The target was a response regulatory domain-containing protein from Hydrogenophaga.

Target sequence: MCSAQHFSADESPLQLLVVCPRGERLETVRELTRSWVRSAQILWTADPGDALRRAREEPLVLAIVDARLDRASGHALSRSLAQHRADIDVLRFDESATLASPSQPSTWLWAELPRAIRWWVQRHQQPSPAIVYQ

Starting minibinder: MSRRERARRRRERLLELFIESAAAYLEMFIEMVEQARESGSGIDPEALTSFLRAFARFQRRFRRKFEELERELRQ

In silico complex, binder last:
């Protein structure tokens, strides 16, 4: 069994919020996050209203948002996060590119999920949890 | 445009998305290996397992969608 040693002696968990329907998509996000984001605590909801409440109450650093749920809220979730919690990074995902919407936030394809997570990790310069020191 | 032609276009798009996503997973795996080599360490088995589970879920989702489109093409 390999043993791992952290780069630092004290790591606070990063709090991430996933806003998407329950199902395989959620589990994929959890597995990739576990693999690539060290010390992550993942909060989940399928309800945009609950997502807004959590964004006000929790020290979130990242929100991963299904664009369908955001559209179902009339984009209230995306706009409120941009207005009131600009400190939270938001990654929006859709099944297909919706390039012709001038009032829509930037959106990744779900197919690009690994690239989006990798991009976000690099921006935050996190050590990869995949590295085993021994 | 006929229903059959629409299904063929969706199949082509699905294959393109599969290739793009598979490449993205491969890129993550290569970076994981490169980071381990640069550090002189091995890959954490639990991180690797989580990555492989995510890839397996992606393959299952693609297969389901592909099978649905194949059924539509048969009518």
């Amino acid at each position: 069994m390999c043993s791992a040693q952290h780069f630092s002696a004290d790591e606070s968990p990063l709090q991430l919020l996933v806003v998407c329907p329950r199902g395989e998509r959620l589990e994929t996000v959890r597995e990739l996050t576990r693999s690539w984001v060290r010390s992550a605590q993942i909060l989940w909801t399928a309800d945009p209203g609950d997502a807004l409440r959590r964004a006000r109450e929790e020290p979130l650093v990242l929100a991963i948002v299904d664009a369908r749920l955001d559209r179902a809220s009339g984009h209230a979730l995306s706009r409120s996060l941009a207005q009131h919690r600009a400190d939270i990074d938001v990654l929006r995902f859709d099944e297909s590119a919706t390039l012709a919407s001038p009032s829509q936030p930037s959106t990744w394809l779900w197919a690009e999920l690994p690239r989006a997570i990798r991009w976000w990790v690099q921006r935050h310069q996190q050590p990869s949890p995949a590295i085993v020191y021994q | 445009m006929s229903r059959r032609e629409r299904a063929r276009r969706r199949r082509e798009r699905l294959l393109e998305l599969f290739i793009e996503s598979a490449a993205a997973y491969l890129e993550m795996f290569i970076e994981m290996v490169e980071q381990a080599r640069e550090s002189g360490s091995g890959i954490d088995p639990e991180a690797l397992t989580s990555f492989l589970r995510a890839f397996a879920r992606f393959q299952r989702r693609f297969r389901r969608k592909f099978e649905e489109l194949e059924r539509e093409l048969r009518q």

Every structure and binding verdict here came from computation, and none was measured.

Round 1 tried A23->E, and its predicted effect on affinity was detrimental. On the binder's first helix, the glutamate only grazed target R115, as the alanine had. Binder E20 and E27 lost their salt bridges to that arginine, although E20 gained a backbone hydrogen bond to it. In this setting, another acid may have disturbed existing pairings without supplying its own.

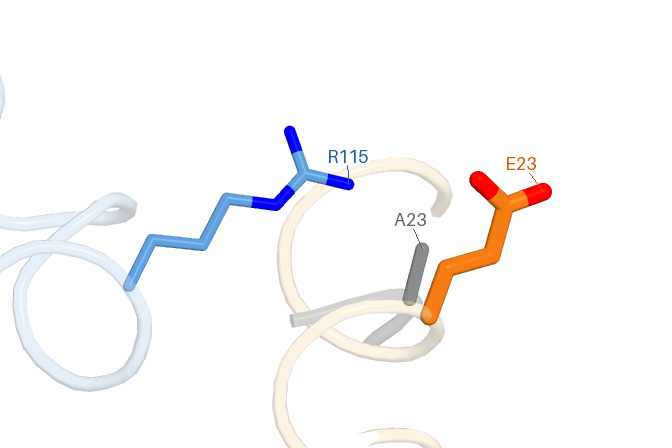
A23->E beside target R115, with the old side chain in gray, the new one in orange and the target in blue. The close-ups each come from a single predicted structure, whose polar contacts are dashed; the text follows the consensus of the predictions, so the two can differ.

In round 2, the mutant I19->V + E20->I + M28->L + F58->H was classified as strongly affinity-enhancing in the prediction. Binder E20 had paired with target R115 but sat near the like-charged E112, whereas I20 rested against target A111, plausibly trading repulsion for nonpolar contact. L28 kept methionine's contacts with target W36 and P114 and exchanged L32 for R118. Position 19 still made no lasting contact, and H58, on the second helix, brushed target T28. No mutation could be credited alone, and all four entered the template, the best design so far.

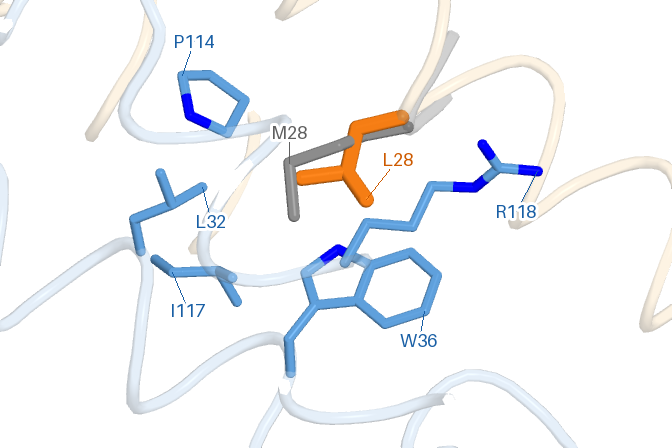
M28->L among target L32, W36, P114, I117 and R118.

Round 3 put Y25->R + E31->N + D44->N + F51->R into the binder, predicted to make it far poorer than the template. Binder Y25 and F51 had both leaned on target L32, while binder E31 paired with target R118 and D44 held the backbone of target A130. The mutant could not be placed reliably. Substituting charges for aromatic rings beside a leucine was one plausible cause.

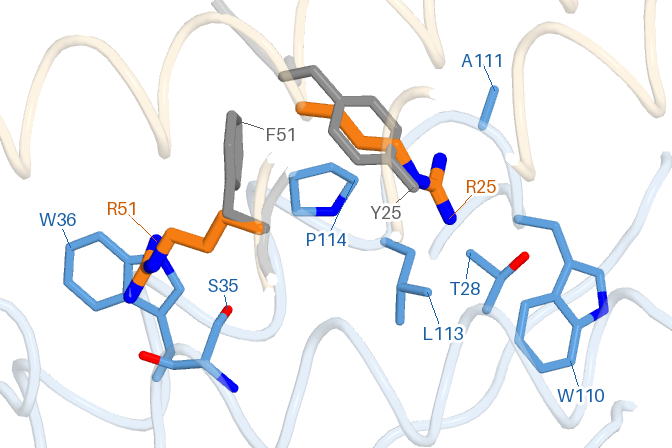
Y25->R + F51->R laid onto the earlier pose, near target T28, S35, W36 and P114.

Round 4 brought S21->L + E31->T + Q35->L, and honestly, the modelled mutant looked like a large step backward. In the template, S21 touched target A111, E31 met target W36 and R118, and Q35 hydrogen-bonded to target S128. The replacements removed those side chains' charge or changed their hydrogen bonding, but without a trustworthy pose the responsible mutation was unclear.

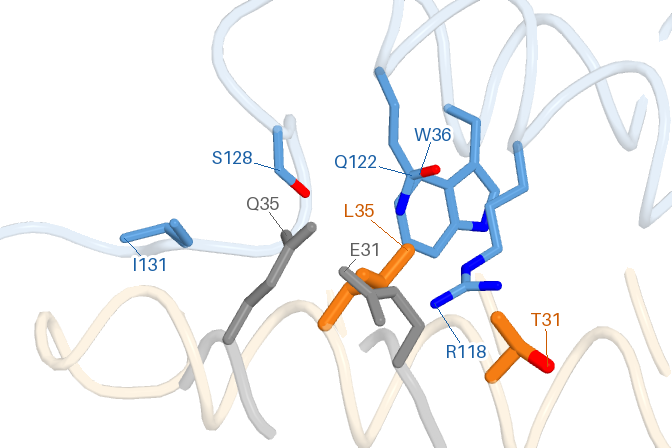
E31->T + Q35->L laid onto the earlier pose, near target W36, R118, S128 and I131.

What S21->L alone produced in round 5 was tighter predicted binding. Like serine, leucine sat against target A111, presumably offering its methyl group a better nonpolar partner. Binder H58 and R61 gained contacts with target T28 and R25, respectively, while binder L17 left A111. The template took up L21, and suspicion for round 4 shifted to E31->T + Q35->L.

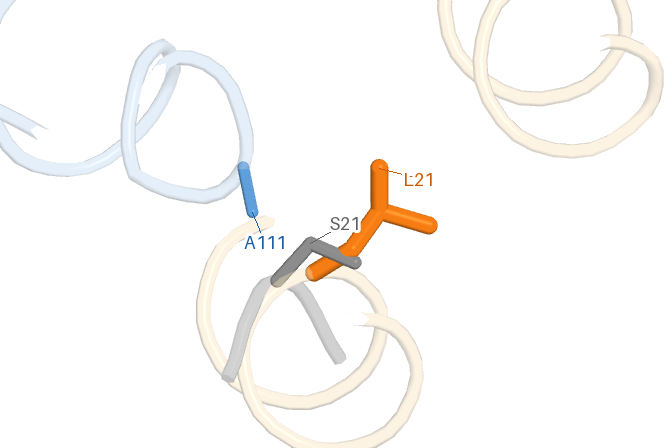
S21->L beside target A111.

Round 6 predicted that L17->I + L28->F + A54->L + F62->I, if tested, should come out far behind the template. Binder L17 had touched target L109, and F62 had skimmed target A111. L28 already lay against target W36 and P114, and A54 against target E31 and L32, so enlarging them may have caused crowding. No dependable pose emerged to check this.

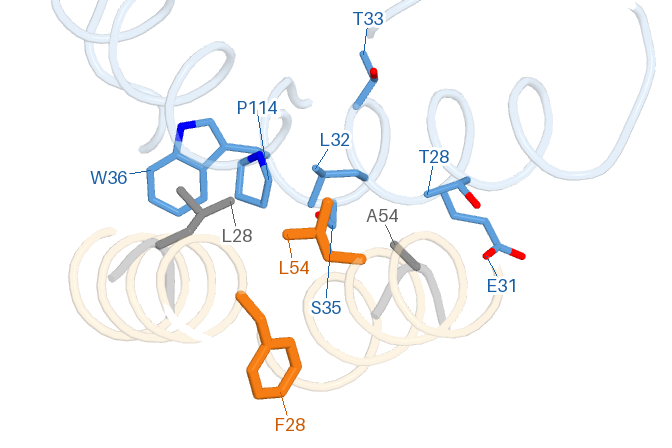
A54->L + L28->F laid onto the earlier pose, near target E31, L32, W36 and P114.

For E27->Q + D44->E + R57->A in round 7, the computed effect on affinity was severely detrimental. Glutamine removed the charge that paired binder E27 with target R115, and alanine removed the long side chain lying along target E24, E27 and T28. Binder loop residue D44 had only grazed target R38. Either loss could have mattered, but the mutant's placement was uncertain.

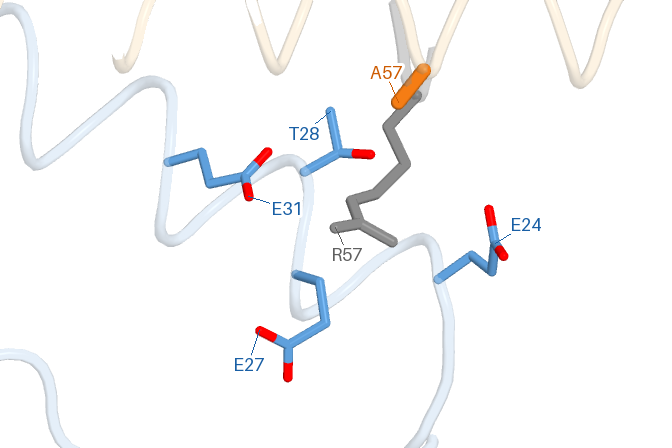
R57->A laid onto the earlier pose, near target E24, E27, T28 and E31.

Round 8's mutant, A23->E + E31->T + Q35->L, was classified by prediction as sharply affinity-reducing. It had no credible pose. Threonine could not reproduce binder E31's salt bridge to target R118, nor leucine Q35's hydrogen bond to the backbone of target S128. This pair had now fared badly twice, suggesting that at least one of the original side chains mattered.

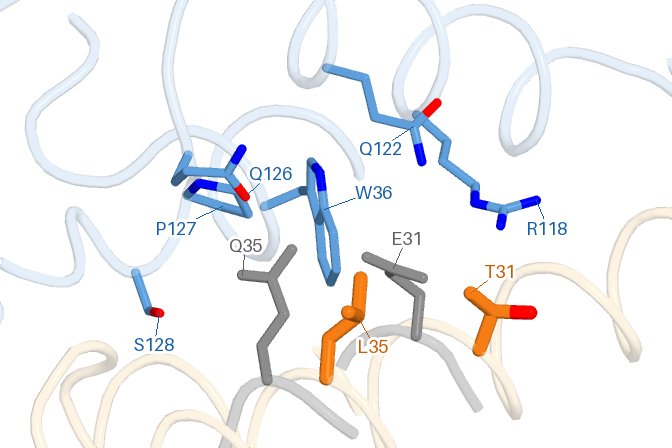
E31->T + Q35->L laid onto the earlier pose, near target W36, R118, P127 and S128.

With E27->N + S41->D + K65->D in round 9, the binder was expected to be much poorer than the template. Binder E27 had formed a salt bridge with target R115, and K65 with target E95, while S41 had no stable partner. Neutralizing one charge and reversing the other probably spoiled the electrostatic match, though the new contacts could not be established.

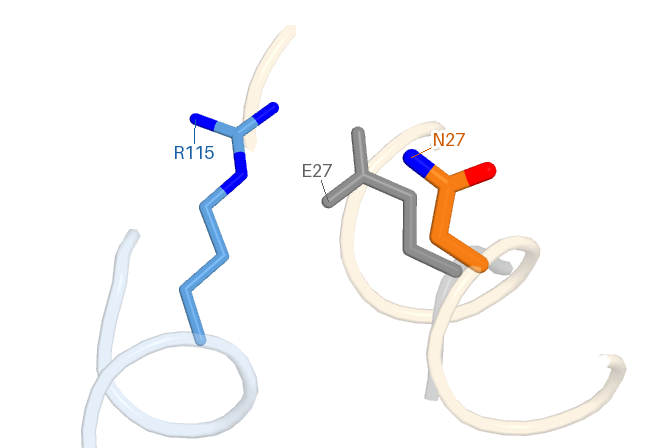
E27->N laid onto the earlier pose, beside target R115.

Round 10 brought A23->E + A24->G + Y25->W, and honestly, the modelled mutant looked like an improvement. W25 kept tyrosine's contacts with target L32 and P114, and its larger ring also reached T28. G24 only brushed target P114 and R115, where alanine had packed. E23 now formed the salt bridge to R115 missing in round 1, suggesting that its value depended on its neighbors. All three joined the template, their separate contributions unknown.

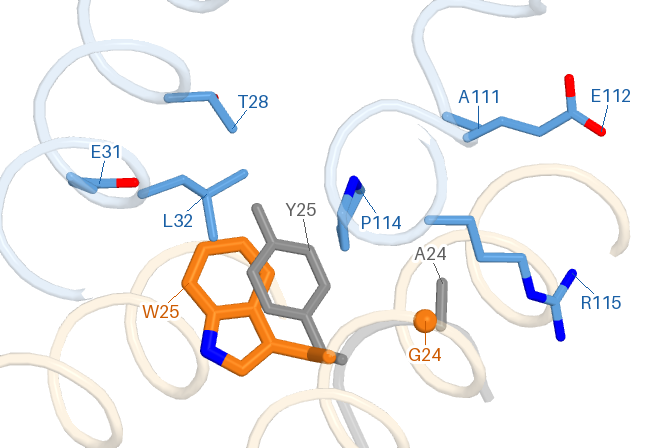
Y25->W + A24->G among target T28, L32, P114 and R115.

What I20->R produced in round 11 was much weaker predicted binding. Isoleucine had nestled against target A111 and E112. Arginine gained a salt bridge to E112 but gave up A111, and binder Q35 lost touch with target P127. Nonpolar fit at position 20 therefore seemed more valuable than pairing with the nearby charge.

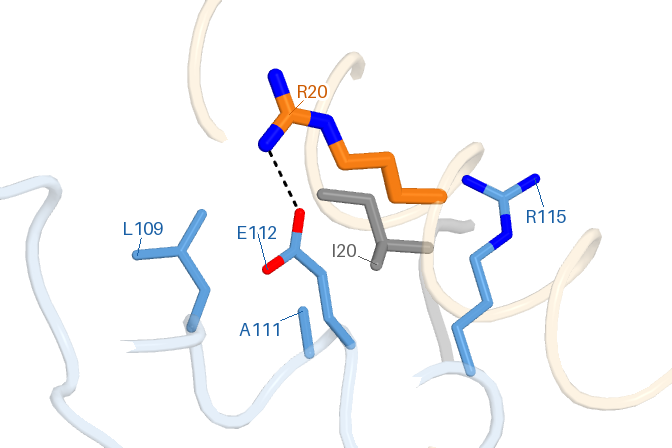
I20->R among target L109, A111, E112 and R115.

Round 12 predicted that E23->Y + Q35->Y + F51->N + H58->L would trail the template badly if tested. The mutations removed E23's charge beside target R115, Q35's amide beside target S128, F51's ring against target S35, and the histidine that hydrogen-bonded to target T28 and E31. With no reliable pose, these losses could not be disentangled.

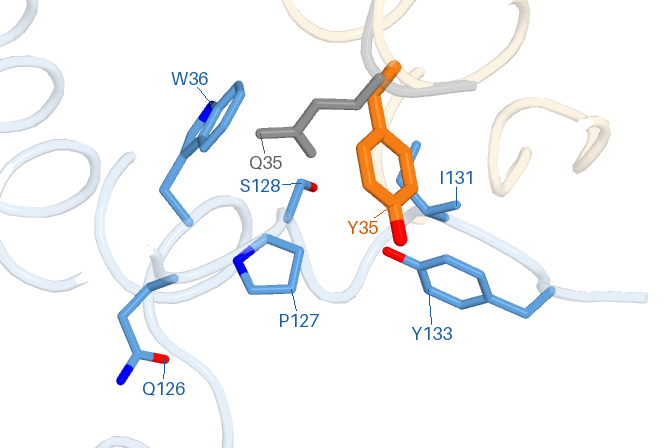
Q35->Y laid onto the earlier pose, near target P127, S128, I131 and Y133.

In round 13, the expected effect of R13->L + I20->L + E23->R + E31->Y on affinity was highly detrimental. Binder R13 had been peripheral, whereas I20 lay against target A111 and E112, and binder E31 against target W36. Arginine at position 23 might have repelled target R115, the glutamate's former partner, but the complex was too uncertain to tell.

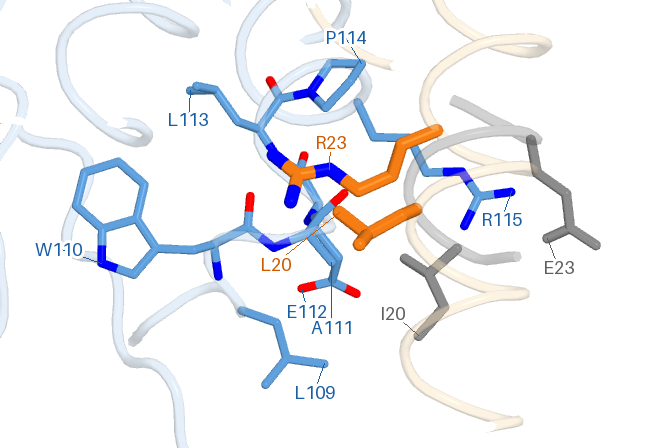
E23->R + I20->L laid onto the earlier pose, near target A111, E112 and R115.

The round 14 mutant, E23->I + M32->L + Q35->Y + A36->Q, received a computed classification of strongly affinity-reducing. Isoleucine could not keep the salt bridge to target R115. The other mutations reshaped the end of the first helix, where M32 had met target W36 and A130, and Q35 and A36 lay by target I131. No convincing pose showed which change mattered most.

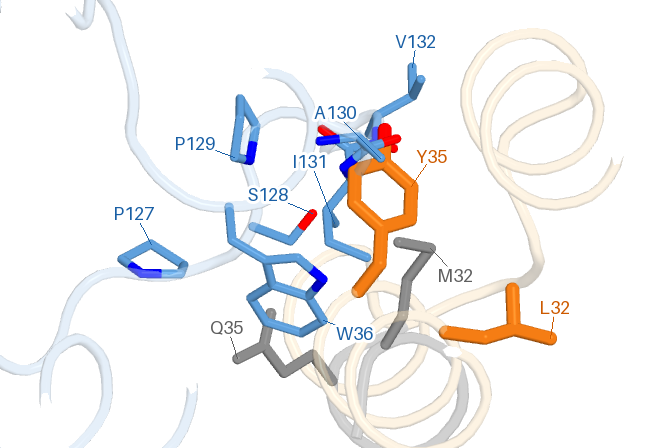
Q35->Y + M32->L laid onto the earlier pose, near target W36, S128, A130 and I131.

Round 15 placed M32->F in the binder, likely making it far poorer than the template, according to the prediction. Methionine had fitted against target W36 and A130, and this mutation alone left the binder without a well-defined position. Both residues are hydrophobic, so shape was the probable issue: a rigid ring may not fit where a flexible chain did.

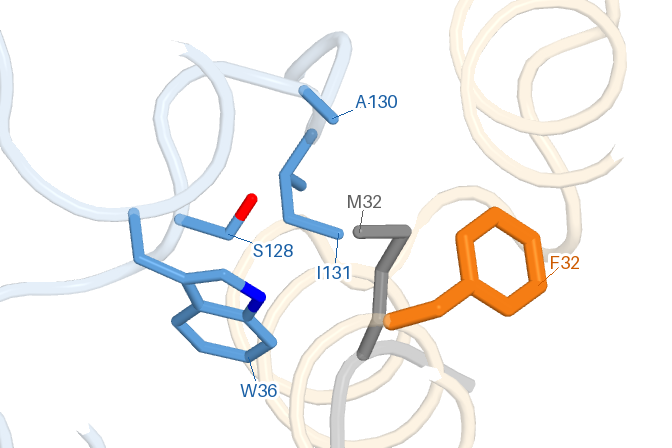
M32->F laid onto the earlier pose, near target W36, S128, A130 and I131.

Round 16 brought H58->S, and honestly, the modelled mutant looked like a step backward. Histidine had hydrogen-bonded to target T28 and E31, whereas serine hardly reached T28. Binder W25 also lost its contact with T28, and gains elsewhere did not compensate. Serine was apparently too short, despite being polar.

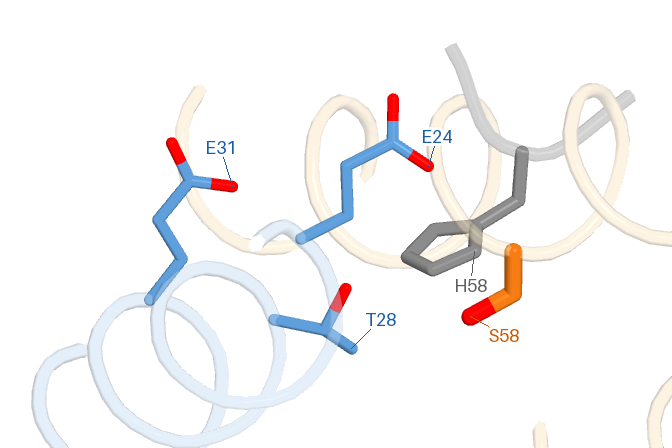
H58->S near target E24, T28 and E31.

What I20->M + S41->R + A47->R produced in round 17 was far weaker computed binding. M20 kept isoleucine's partners and added target L109, R41 found no steady partner, and position 47 exchanged target A130 for S35, hydrogen-bonding to its backbone. The whole binder shifted, costing L21 its contact with target P114 and W25 its contact with target T28. Local gains seemed to come at the expense of overall fit.

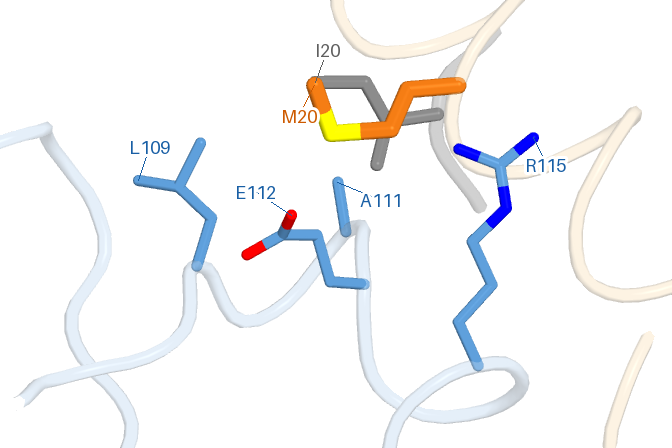
I20->M among target L109, A111, E112 and R115.

Round 18 predicted that H58->K, if tested, should fall far behind the template. Lysine might have paired with target E31, yet no dependable pose was found. Together with the serine result, this suggested that histidine's ring and its hydrogen-bonding geometry toward target T28 and E31 mattered more than polarity or positive charge alone.

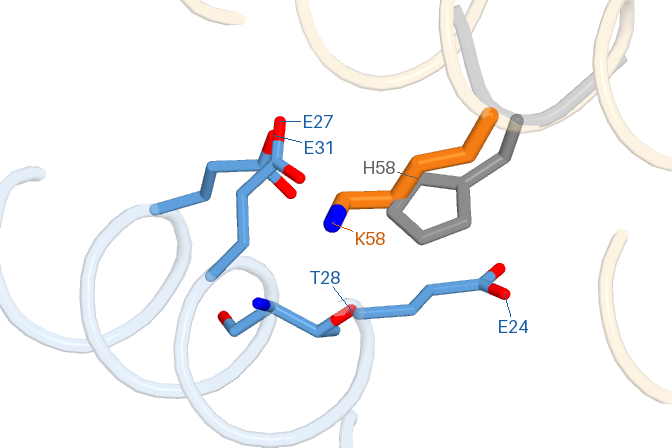
H58->K laid onto the earlier pose, near target E24, E27, T28 and E31.

For I20->Q + E23->Y + A36->V in round 19, the predicted effect on affinity was severely detrimental. Glutamine put a polar group where isoleucine had met target A111, tyrosine removed the charge facing target R115, and valine added bulk near target I131. Any of these could have contributed, and the mutant's placement remained unresolved.

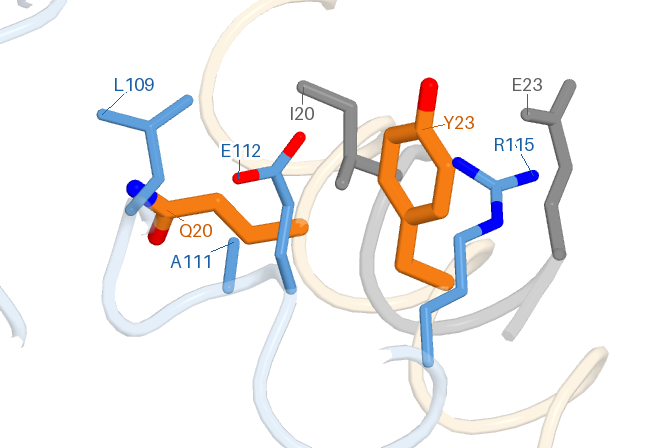
E23->Y + I20->Q laid onto the earlier pose, near target L109, A111, E112 and R115.

The best design overall was the template from round 10, carrying I19->V + E20->I + S21->L + A23->E + A24->G + Y25->W + M28->L + F58->H. It was predicted to bind far better than the start, with a confidently modelled interface.

Final sequence: MSRRERARRRRERLLELFVILAEGWLELFIEMVEQARESGSGIDPEALTSFLRAFARHQRRFRRKFEELERELRQ

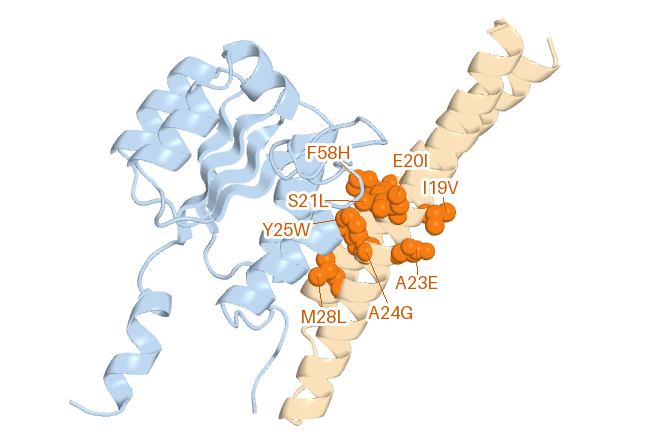
The final complex, with the target in pale blue, the binder in pale orange and side chains that differ from the start as orange spheres.

The predictions favored a nonpolar face on the binder's first helix: L17, I20 and L21 over target A111 and P114, a broad aromatic W25 against target T28 and L32, and non-aromatic L28 and M32 against target W36. Along its edge, acidic binder E23 and E27 paired with target R115, and binder E31 lay against target W36. The amide of binder Q35 bonded to the backbone of target S128, while the binder loop at G42 and D44 made backbone hydrogen bonds to target V132 and A130.

On the second helix, the favored design kept F51 against target S35, used H58 to hydrogen-bond with target T28 and E31, and presented basic R57, R61 and K65 to target E31, E27 and E24, respectively.

Single mutations gave the clearest guidance, favoring leucine at binder position 21 and disfavoring arginine at 20, phenylalanine at 32, and serine or lysine at 58. Glutamate at 23 appeared in an improved design only alongside G24 and W25. More tentatively, the combined mutations argued against putting charges on the nonpolar face, removing the flanking salt bridges, or replacing binder E31 and Q35 together.